# A minibinder against the Dscam1 fibronectin type-III domain

The target is a fibronectin type-III domain of the cell adhesion molecule Dscam1 from Drosophila melanogaster.

Target sequence: APTDVKALVMGNAAILVSWRPPAQPNGIITQYTVYSKAEGAETETKTQKVPHYQMSFEATELEKNKPYEFWVTASTTIGEGQQSKSIVAMPSDQ

Starting binder: SNYANPFTADDLQDYYETNLEGAVEGAEEQEGEATEEKVREIFAENQRNIIKSMRPGLSKERIEELISAIVEAFMKGEDLSELAKEVYDELLQ

Here is the predicted structure of the unmutated complex.
Amino acid sequence: APTDVKALVMGNAAILVSWRPPAQPNGIITQYTVYSKAEGAETETKTQKVPHYQMSFEATELEKNKPYEFWVTASTTIGEGQQSKSIVAMPSDQ
Amino acid sequence: SNYANPFTADDLQDYYETNLEGAVEGAEEQEGEATEEKVREIFAENQRNIIKSMRPGLSKERIEELISAIVEAFMKGEDLSELAKEVYDELLQ
């Protein structure tokens, strides 16, 4: 699983999600998948894939004052690995 | 904590170093070598929008200047700690 998942709340209701590669990858990493889900029992989980050389993702067009949960997986030629620890961030007016 | 903490200057340094190391790998895959020009191109593709989001009033010229300074220092093997702190103070303080 990717490690050191962090989020930075930025202006204009954007959140930067960053991570490090898994400590023990099971093969060559081909991509990362970022999952995001707004707070709520029936909200949809959105996904975004990024190439293996990118360890960040900017989430935009988010609803202010609403918490979002993020987690990340790394994929190899064998398949998608375990998800990272989740982190929650809330875009705000500041 | 599950609630996001603000980035520190050390976090920003780590963030830039991690993503520049990735850009070097991407450049090697695409061109067989990691020239500064290609590394800058890969790094800047996402960083322009991110820097703009960190400081929305920042000019396009200043954004490119910051990206170039970061990439140049990294490619020269310089310690990024002072530059990262300066960038942190400008963009996030």

Every structure here, and every rise, fall or lack of change in affinity, is computed rather than measured.

## Helices 1 and 2 against the target's strands and loops

The first mutant is Tyr15→Met + Glu25→Gln + Gly26→Val, all in helix 1. In the parent (the best binder so far, initially the starting one), Tyr15 lies across target Leu16, Ser18 and Ser56, while Glu25 and Gly26 graze target His52 and Tyr53, respectively. Predicted affinity falls. Met15 reaches only Leu16, Gln25 has no lasting contact, and Val26 rests on Tyr53. Binder Glu29 also loses its hydrogen bond to His52. Losing the broad aromatic ring may outweigh what valine adds, though the edits cannot be separated.

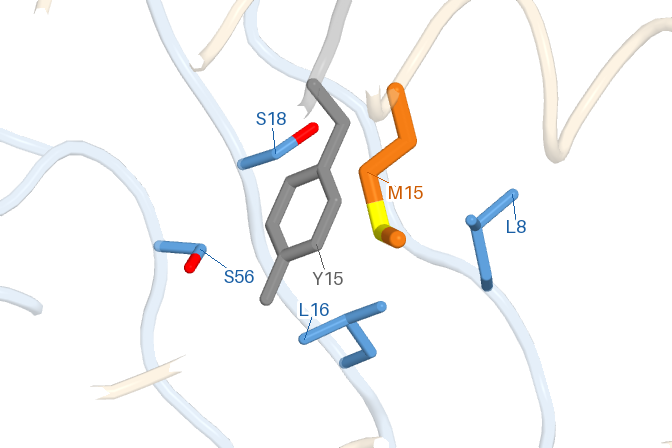
Tyr15→Met, with the old side chain in gray, the new one in orange, and target Leu8, Leu16, Ser18 and Ser56 in blue. In every panel, a dashed line is a polar contact in that particular model; the text counts only contacts that most of the models share.

Asn19→Gln + Gly22→Leu + Ser53→Arg spans both helices. Asn19 sits against target Met55 and hydrogen-bonds to its backbone, and Gly22 skims target Tyr53 and Met55. Ser53, in helix 2, touches target Met10, pairs backbones with target Gly11 and hydrogen-bonds to target Glu58. The mutant falls in predicted affinity and cannot be placed reliably on the target. All three side chains grow, so crowding is a plausible cause.

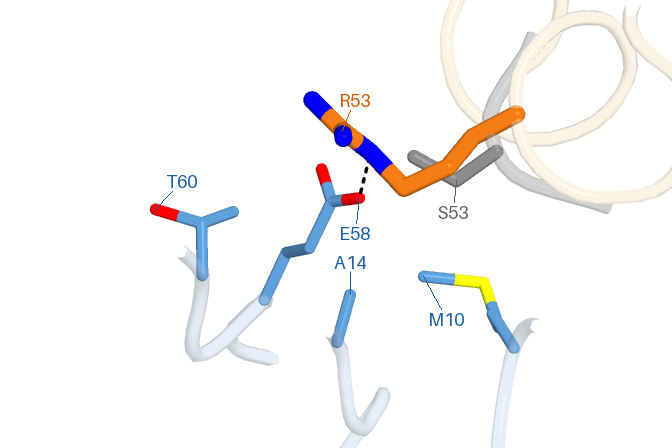
Ser53→Arg beside target Met10, Ala14, Glu58 and Thr60.

Glu31→Asp + Asn46→Gln shortens a helix 1 residue with no stable target contact and lengthens a helix 2 residue that hydrogen-bonds to target Gln54. Predicted affinity stays about level, and the parent is kept. Gln46 leans on Gln54 without the hydrogen bond, suggesting that packing can replace it.

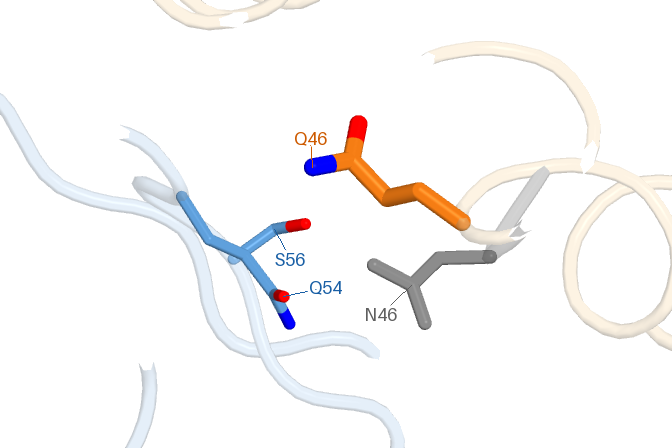
Asn46→Gln near target Gln54 and Ser56.

In Glu45→Asp + Asn46→Met + Lys85→Glu, only Asn46 starts with a steady partner, target Gln54; Glu45 in helix 2 and Lys85 in helix 4 have none. Predicted affinity rises, and this mutant becomes the parent. Met46 lies against Gln54, the other two positions stay out of contact, and binder Tyr15 gains a hydrogen bond to target Ser56. Flexible, nonpolar methionine may fit well along the glutamine side chain, but its contribution is not isolated.

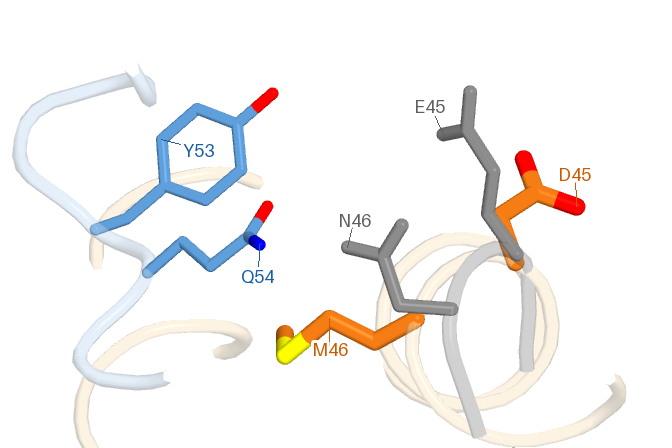
Asn46→Met + Glu45→Asp, with target Tyr53 and Gln54.

Gly22→Leu + Ile50→Thr alters the glycine next to target Tyr53 and Met55, along with a helix 2 isoleucine resting on target Leu16 and Glu58. Predicted affinity falls sharply, and no dependable binding arrangement emerges. Leucine may not fit where glycine sits, and threonine offers Leu16 less nonpolar surface. Either could be responsible.

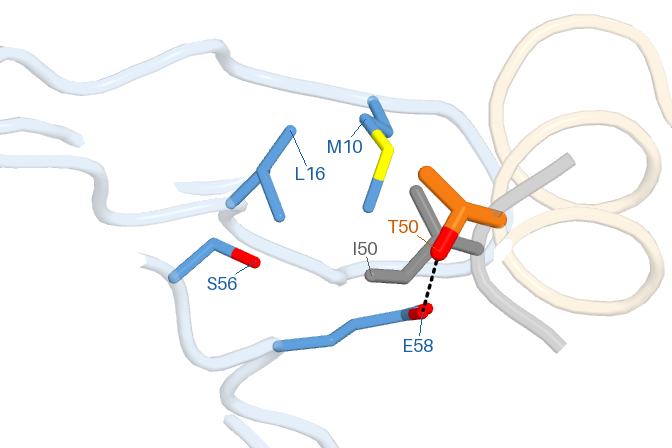
Ile50→Thr among target Met10, Leu16, Ser56 and Glu58.

Asn19→Leu + Gly26→Gln + Pro56→Asn replaces the asparagine bonded to the backbone of target Met55, the glycine near target Tyr53 and a loop proline that brushes target Asn12. A large fall in predicted affinity follows, with the binder's placement left uncertain. Leucine's side chain cannot form that hydrogen bond, and removing proline may also loosen the loop.

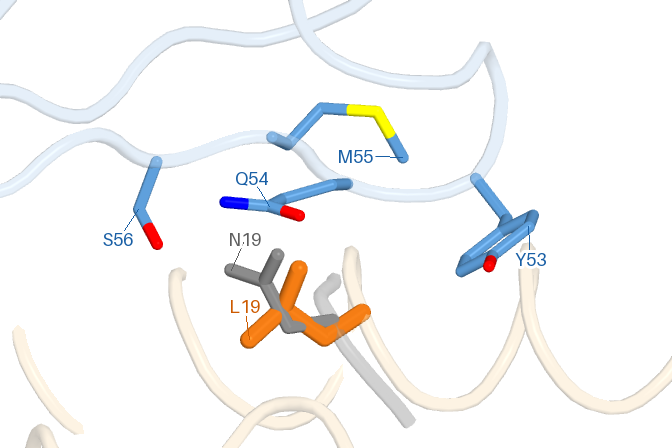
Asn19→Leu facing target Tyr53, Gln54, Met55 and Ser56.

In Asn49→Asp + Leu66→Ile, the helix 2 asparagine only just reaches target Glu58, and the helix 3 leucine has no regular target contact. Predicted affinity rises, so both edits join the parent. Asp49 still only grazes Glu58. Binder Ile50 gains contact with target Met10, while hydrogen bonds from binder Tyr15 to target Ser56 and binder Thr18 to target Arg20 disappear. These contacts do not clearly explain the gain.

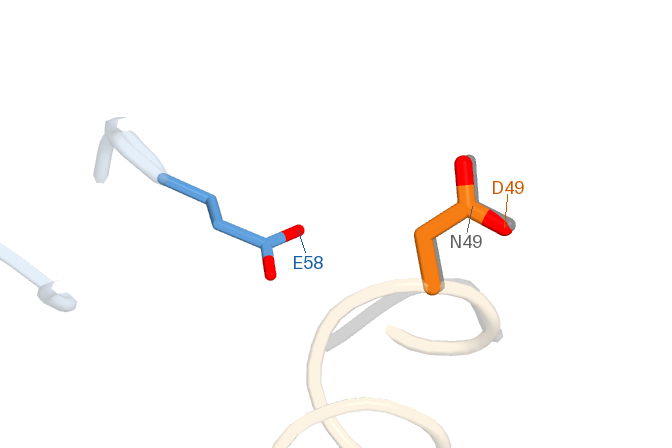
Asn49→Asp next to target Glu58.

Asp11→Ala + Asn19→Gly changes two polar residues of helix 1. Asp11 forms a salt bridge with target Lys6, and Asn19 holds the backbone of target Met55. Predicted affinity falls steeply. The complex is too uncertain for contacts to be read, but neither replacement has a side chain that could supply the old interaction, and glycine may also weaken the helix.

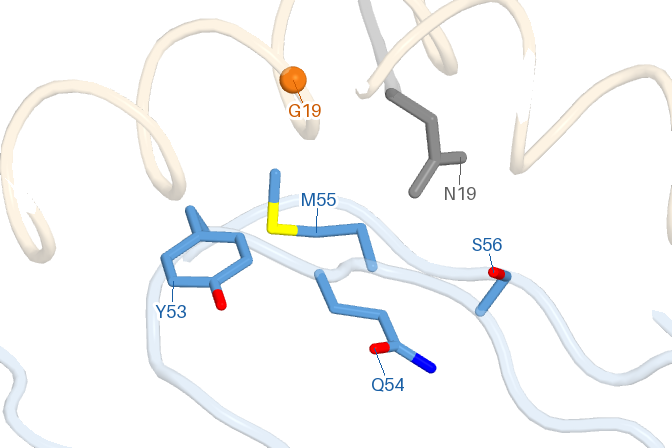
Asn19→Gly, with the mutant overlaid on the parent's pose, near target Tyr53, Gln54, Met55 and Ser56.

## The N-terminal loop and neighboring helix 1

Ala4→Ser + Thr18→Glu combines a loop edit with a helix edit. Ala4 nestles against target Ala7 and Ile87 and shares a backbone hydrogen bond with target Val88, while Thr18 touches target Met55. The result is a large fall in predicted affinity. Glu18 gains a salt bridge to target Arg20, but Ser4 merely skims target Val88 and Ala89. The backbone bonds from binder Asn2 to Val88 and binder Ser53 to target Gly11 vanish too. A hydroxyl may be poorly tolerated in alanine's small nonpolar site.

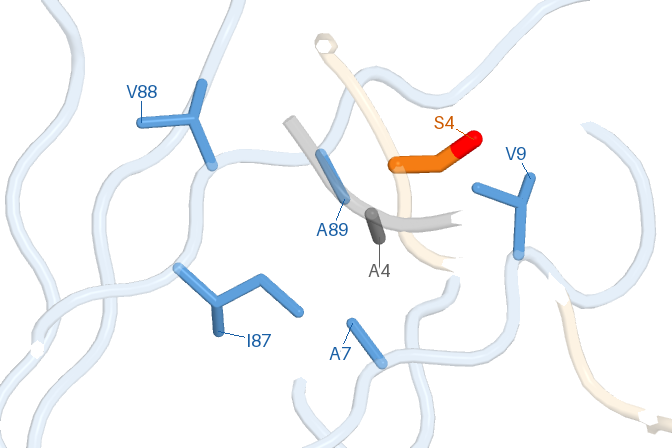
Ala4→Ser with target Ala7, Val9, Ile87, Val88 and Ala89.

Asn5→Asp + Phe7→Val + Ala23→Met changes a loop phenylalanine that covers target Lys6 and Leu8, plus two residues in faint contact, Asn5 with target Ala7 and Ala23 with target Tyr53. Predicted affinity falls far below the parent's, and no trustworthy pose is found. Valine may be too short to replace the ring, or methionine may crowd Tyr53.

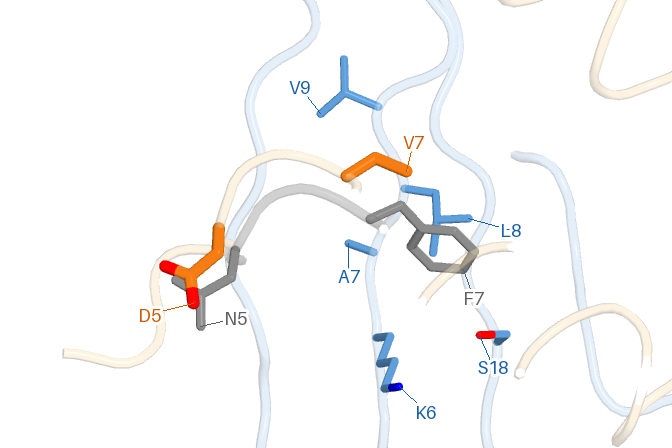
Phe7→Val + Asn5→Asp beside target Lys6, Ala7, Leu8, Val9 and Ser18.

Asn2→Tyr is a single edit. In the parent, Asn2 hydrogen-bonds to the backbone of target Ser86, and its own backbone pairs with target Val88. Predicted affinity falls. Tyr2 settles against target Pro67 and Met90 without either bond, and that packing apparently does not make up the loss.

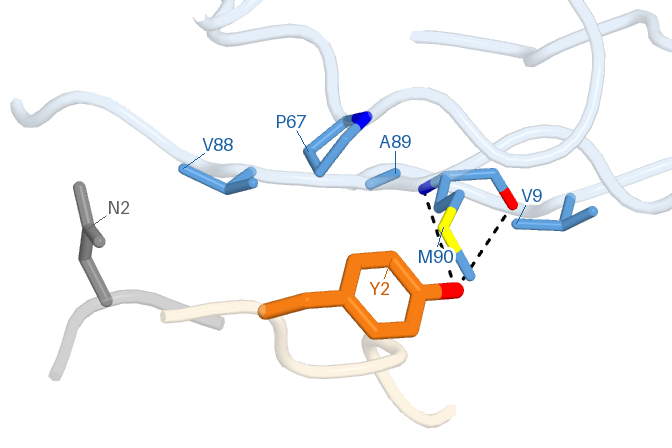
Asn2→Tyr, with the parent overlaid on the new pose, near target Pro67, Val88 and Met90.

Asn2→Arg replaces the same partner of target Ser86 and Val88. Here too, predicted affinity falls. Arg2 forms a salt bridge with target Glu39 and binder Tyr3 meets target Pro67, but both original hydrogen bonds are gone. Pairing with the target's backbone seems more valuable than these new side-chain contacts.

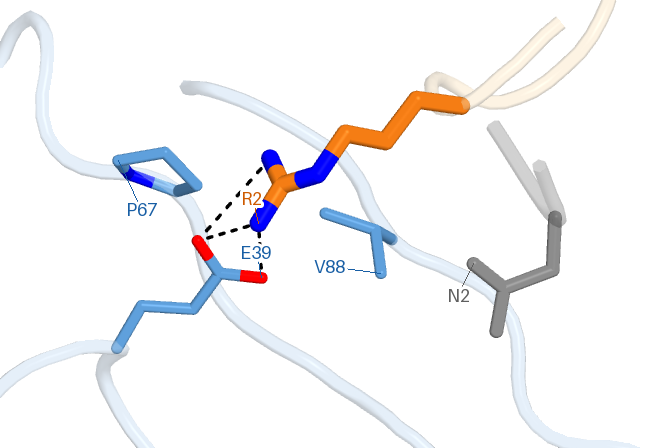
Asn2→Arg, with the parent overlaid on the new pose, near target Glu39, Pro67 and Val88.

Ala4→Ser + Tyr15→His + Thr18→Ile edits the alanine on target Ala7, Ile87 and Val88, the tyrosine on target Leu16, Ser18 and Ser56, and the threonine on target Met55. With all three, predicted affinity falls. Ile18 keeps Met55 and adds target Arg20, but His15 retains only Leu16. Ser4 loses steady contact, and binder Asn2 again lets go of Val88. Both mutants carrying Ser4 thus loosen the loop, which implicates serine without isolating it.

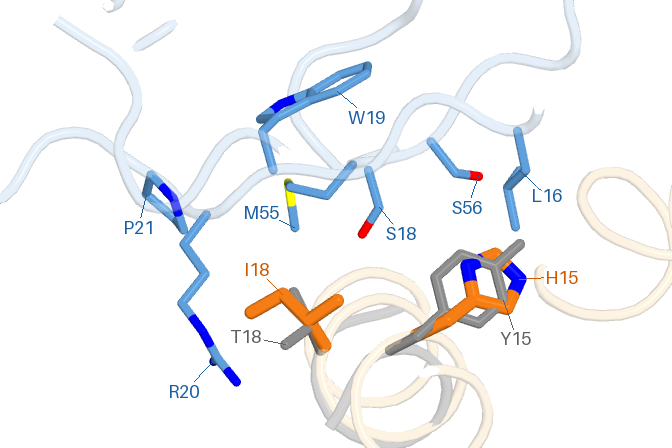
Thr18→Ile + Tyr15→His facing target Leu16, Ser18, Arg20, Met55 and Ser56.

Asn5→Glu changes a loop residue in marginal contact with target Ala7. Predicted affinity rises, and the edit is carried forward. Glu5 touches Ala7 just as lightly, so although the gain belongs to this edit, the contacts do not account for it.

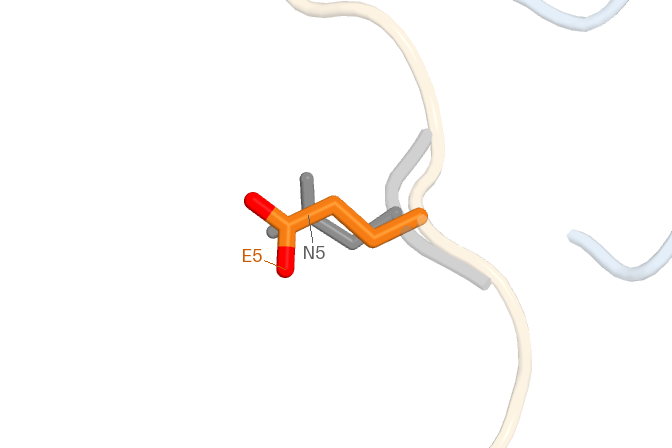
Asn5→Glu, with no target residue near enough to be drawn.

## The helices around target Gln54 and Met55

Glu21→Gly removes a helix 1 side chain with no consistent target contact. Predicted affinity is essentially unchanged, and the parent keeps Glu21. Gly21 makes no contact either, which fits a position outside the interface. Elsewhere, binder Asp49 comes close to the similarly charged target Glu58.

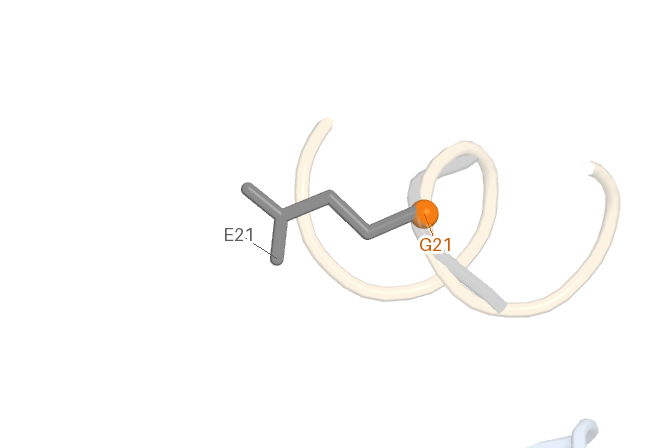
Glu21→Gly, with no target residue within drawing range.

In Asn2→Gln + Met46→Arg + Ile50→Thr, the old asparagine pairs backbones with target Val88, the methionine lies on target Gln54, and the isoleucine contacts target Met10, Leu16 and Glu58. Predicted affinity falls heavily. Gln2 preserves the backbone bond, and Arg46 still rests on Gln54. Thr50 keeps Leu16 and hydrogen-bonds to Glu58 but loses Met10. Both mutants with Thr50 fare very poorly, suggesting a need for nonpolar bulk there, though each carries other edits.

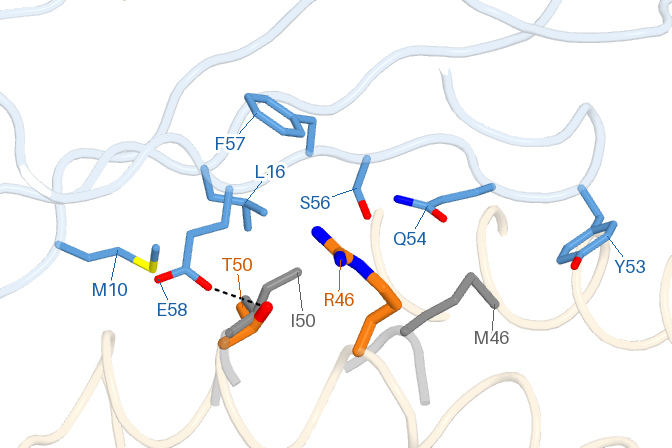
Ile50→Thr + Met46→Arg, with target residues including Met10, Leu16, Gln54 and Glu58.

Asn19→Tyr changes only the residue that touches target Met55 and hydrogen-bonds to its backbone. Predicted affinity falls by a wide margin. Tyr19 loses both interactions and just brushes target Gln54 and Ser56, and a regained bond from binder Tyr15 to Ser56 does not compensate. Mutants with glutamine, leucine or glycine here also fall, so the site probably needs both asparagine's amide and its short reach.

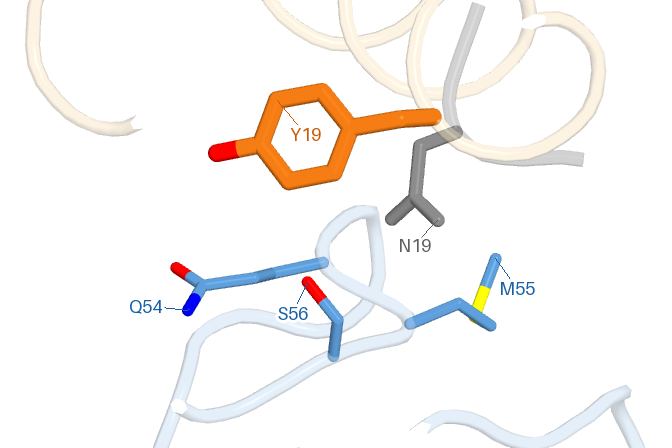
Asn19→Tyr beside target Gln54, Met55 and Ser56.

## The whole interface

The best design carries Asn5→Glu + Glu45→Asp + Asn46→Met + Asn49→Asp + Leu66→Ile + Lys85→Glu. Its predicted affinity is far above the starting binder's, and its interface is modelled with confidence.

Final binder: SNYAEPFTADDLQDYYETNLEGAVEGAEEQEGEATEEKVREIFADMQRDIIKSMRPGLSKERIEEIISAIVEAFMKGEDLSELAEEVYDELLQ

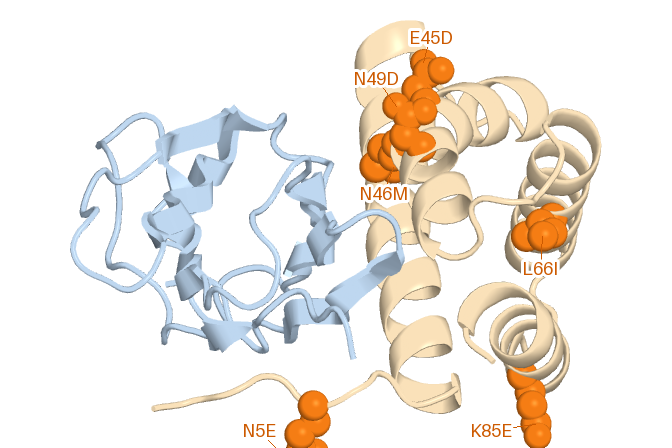
The final complex, with the target in pale blue, the binder in pale orange and side chains that differ from the start as orange spheres.

The predictions favor a binder whose N-terminal loop pairs with the backbone of target Val88 through Asn2 and a small, nonpolar Ala4, with aromatic Phe7 over target Leu8. In helix 1, the clearest preference is for Asn19 at the backbone of target Met55. Combined edits also support a broad Tyr15 ring across target Leu16, Ser18 and Ser56, and an acidic Asp11 facing target Lys6. Binder Asp14 and Glu29 engage target Arg20 and His52, respectively, but are untested.

In helix 2, the predictions favor hydrophobic Ile50 on target Met10 and Leu16, small Ser53 beside target Gly11, and Met46 on target Gln54, although none is tested alone. At the interface's edge, they prefer glutamate to asparagine at binder position 5. They argue against trading backbone hydrogen bonds for new salt bridges or packing and, more tentatively, against bulk at binder position 22 or polar side chains at positions 4 and 50.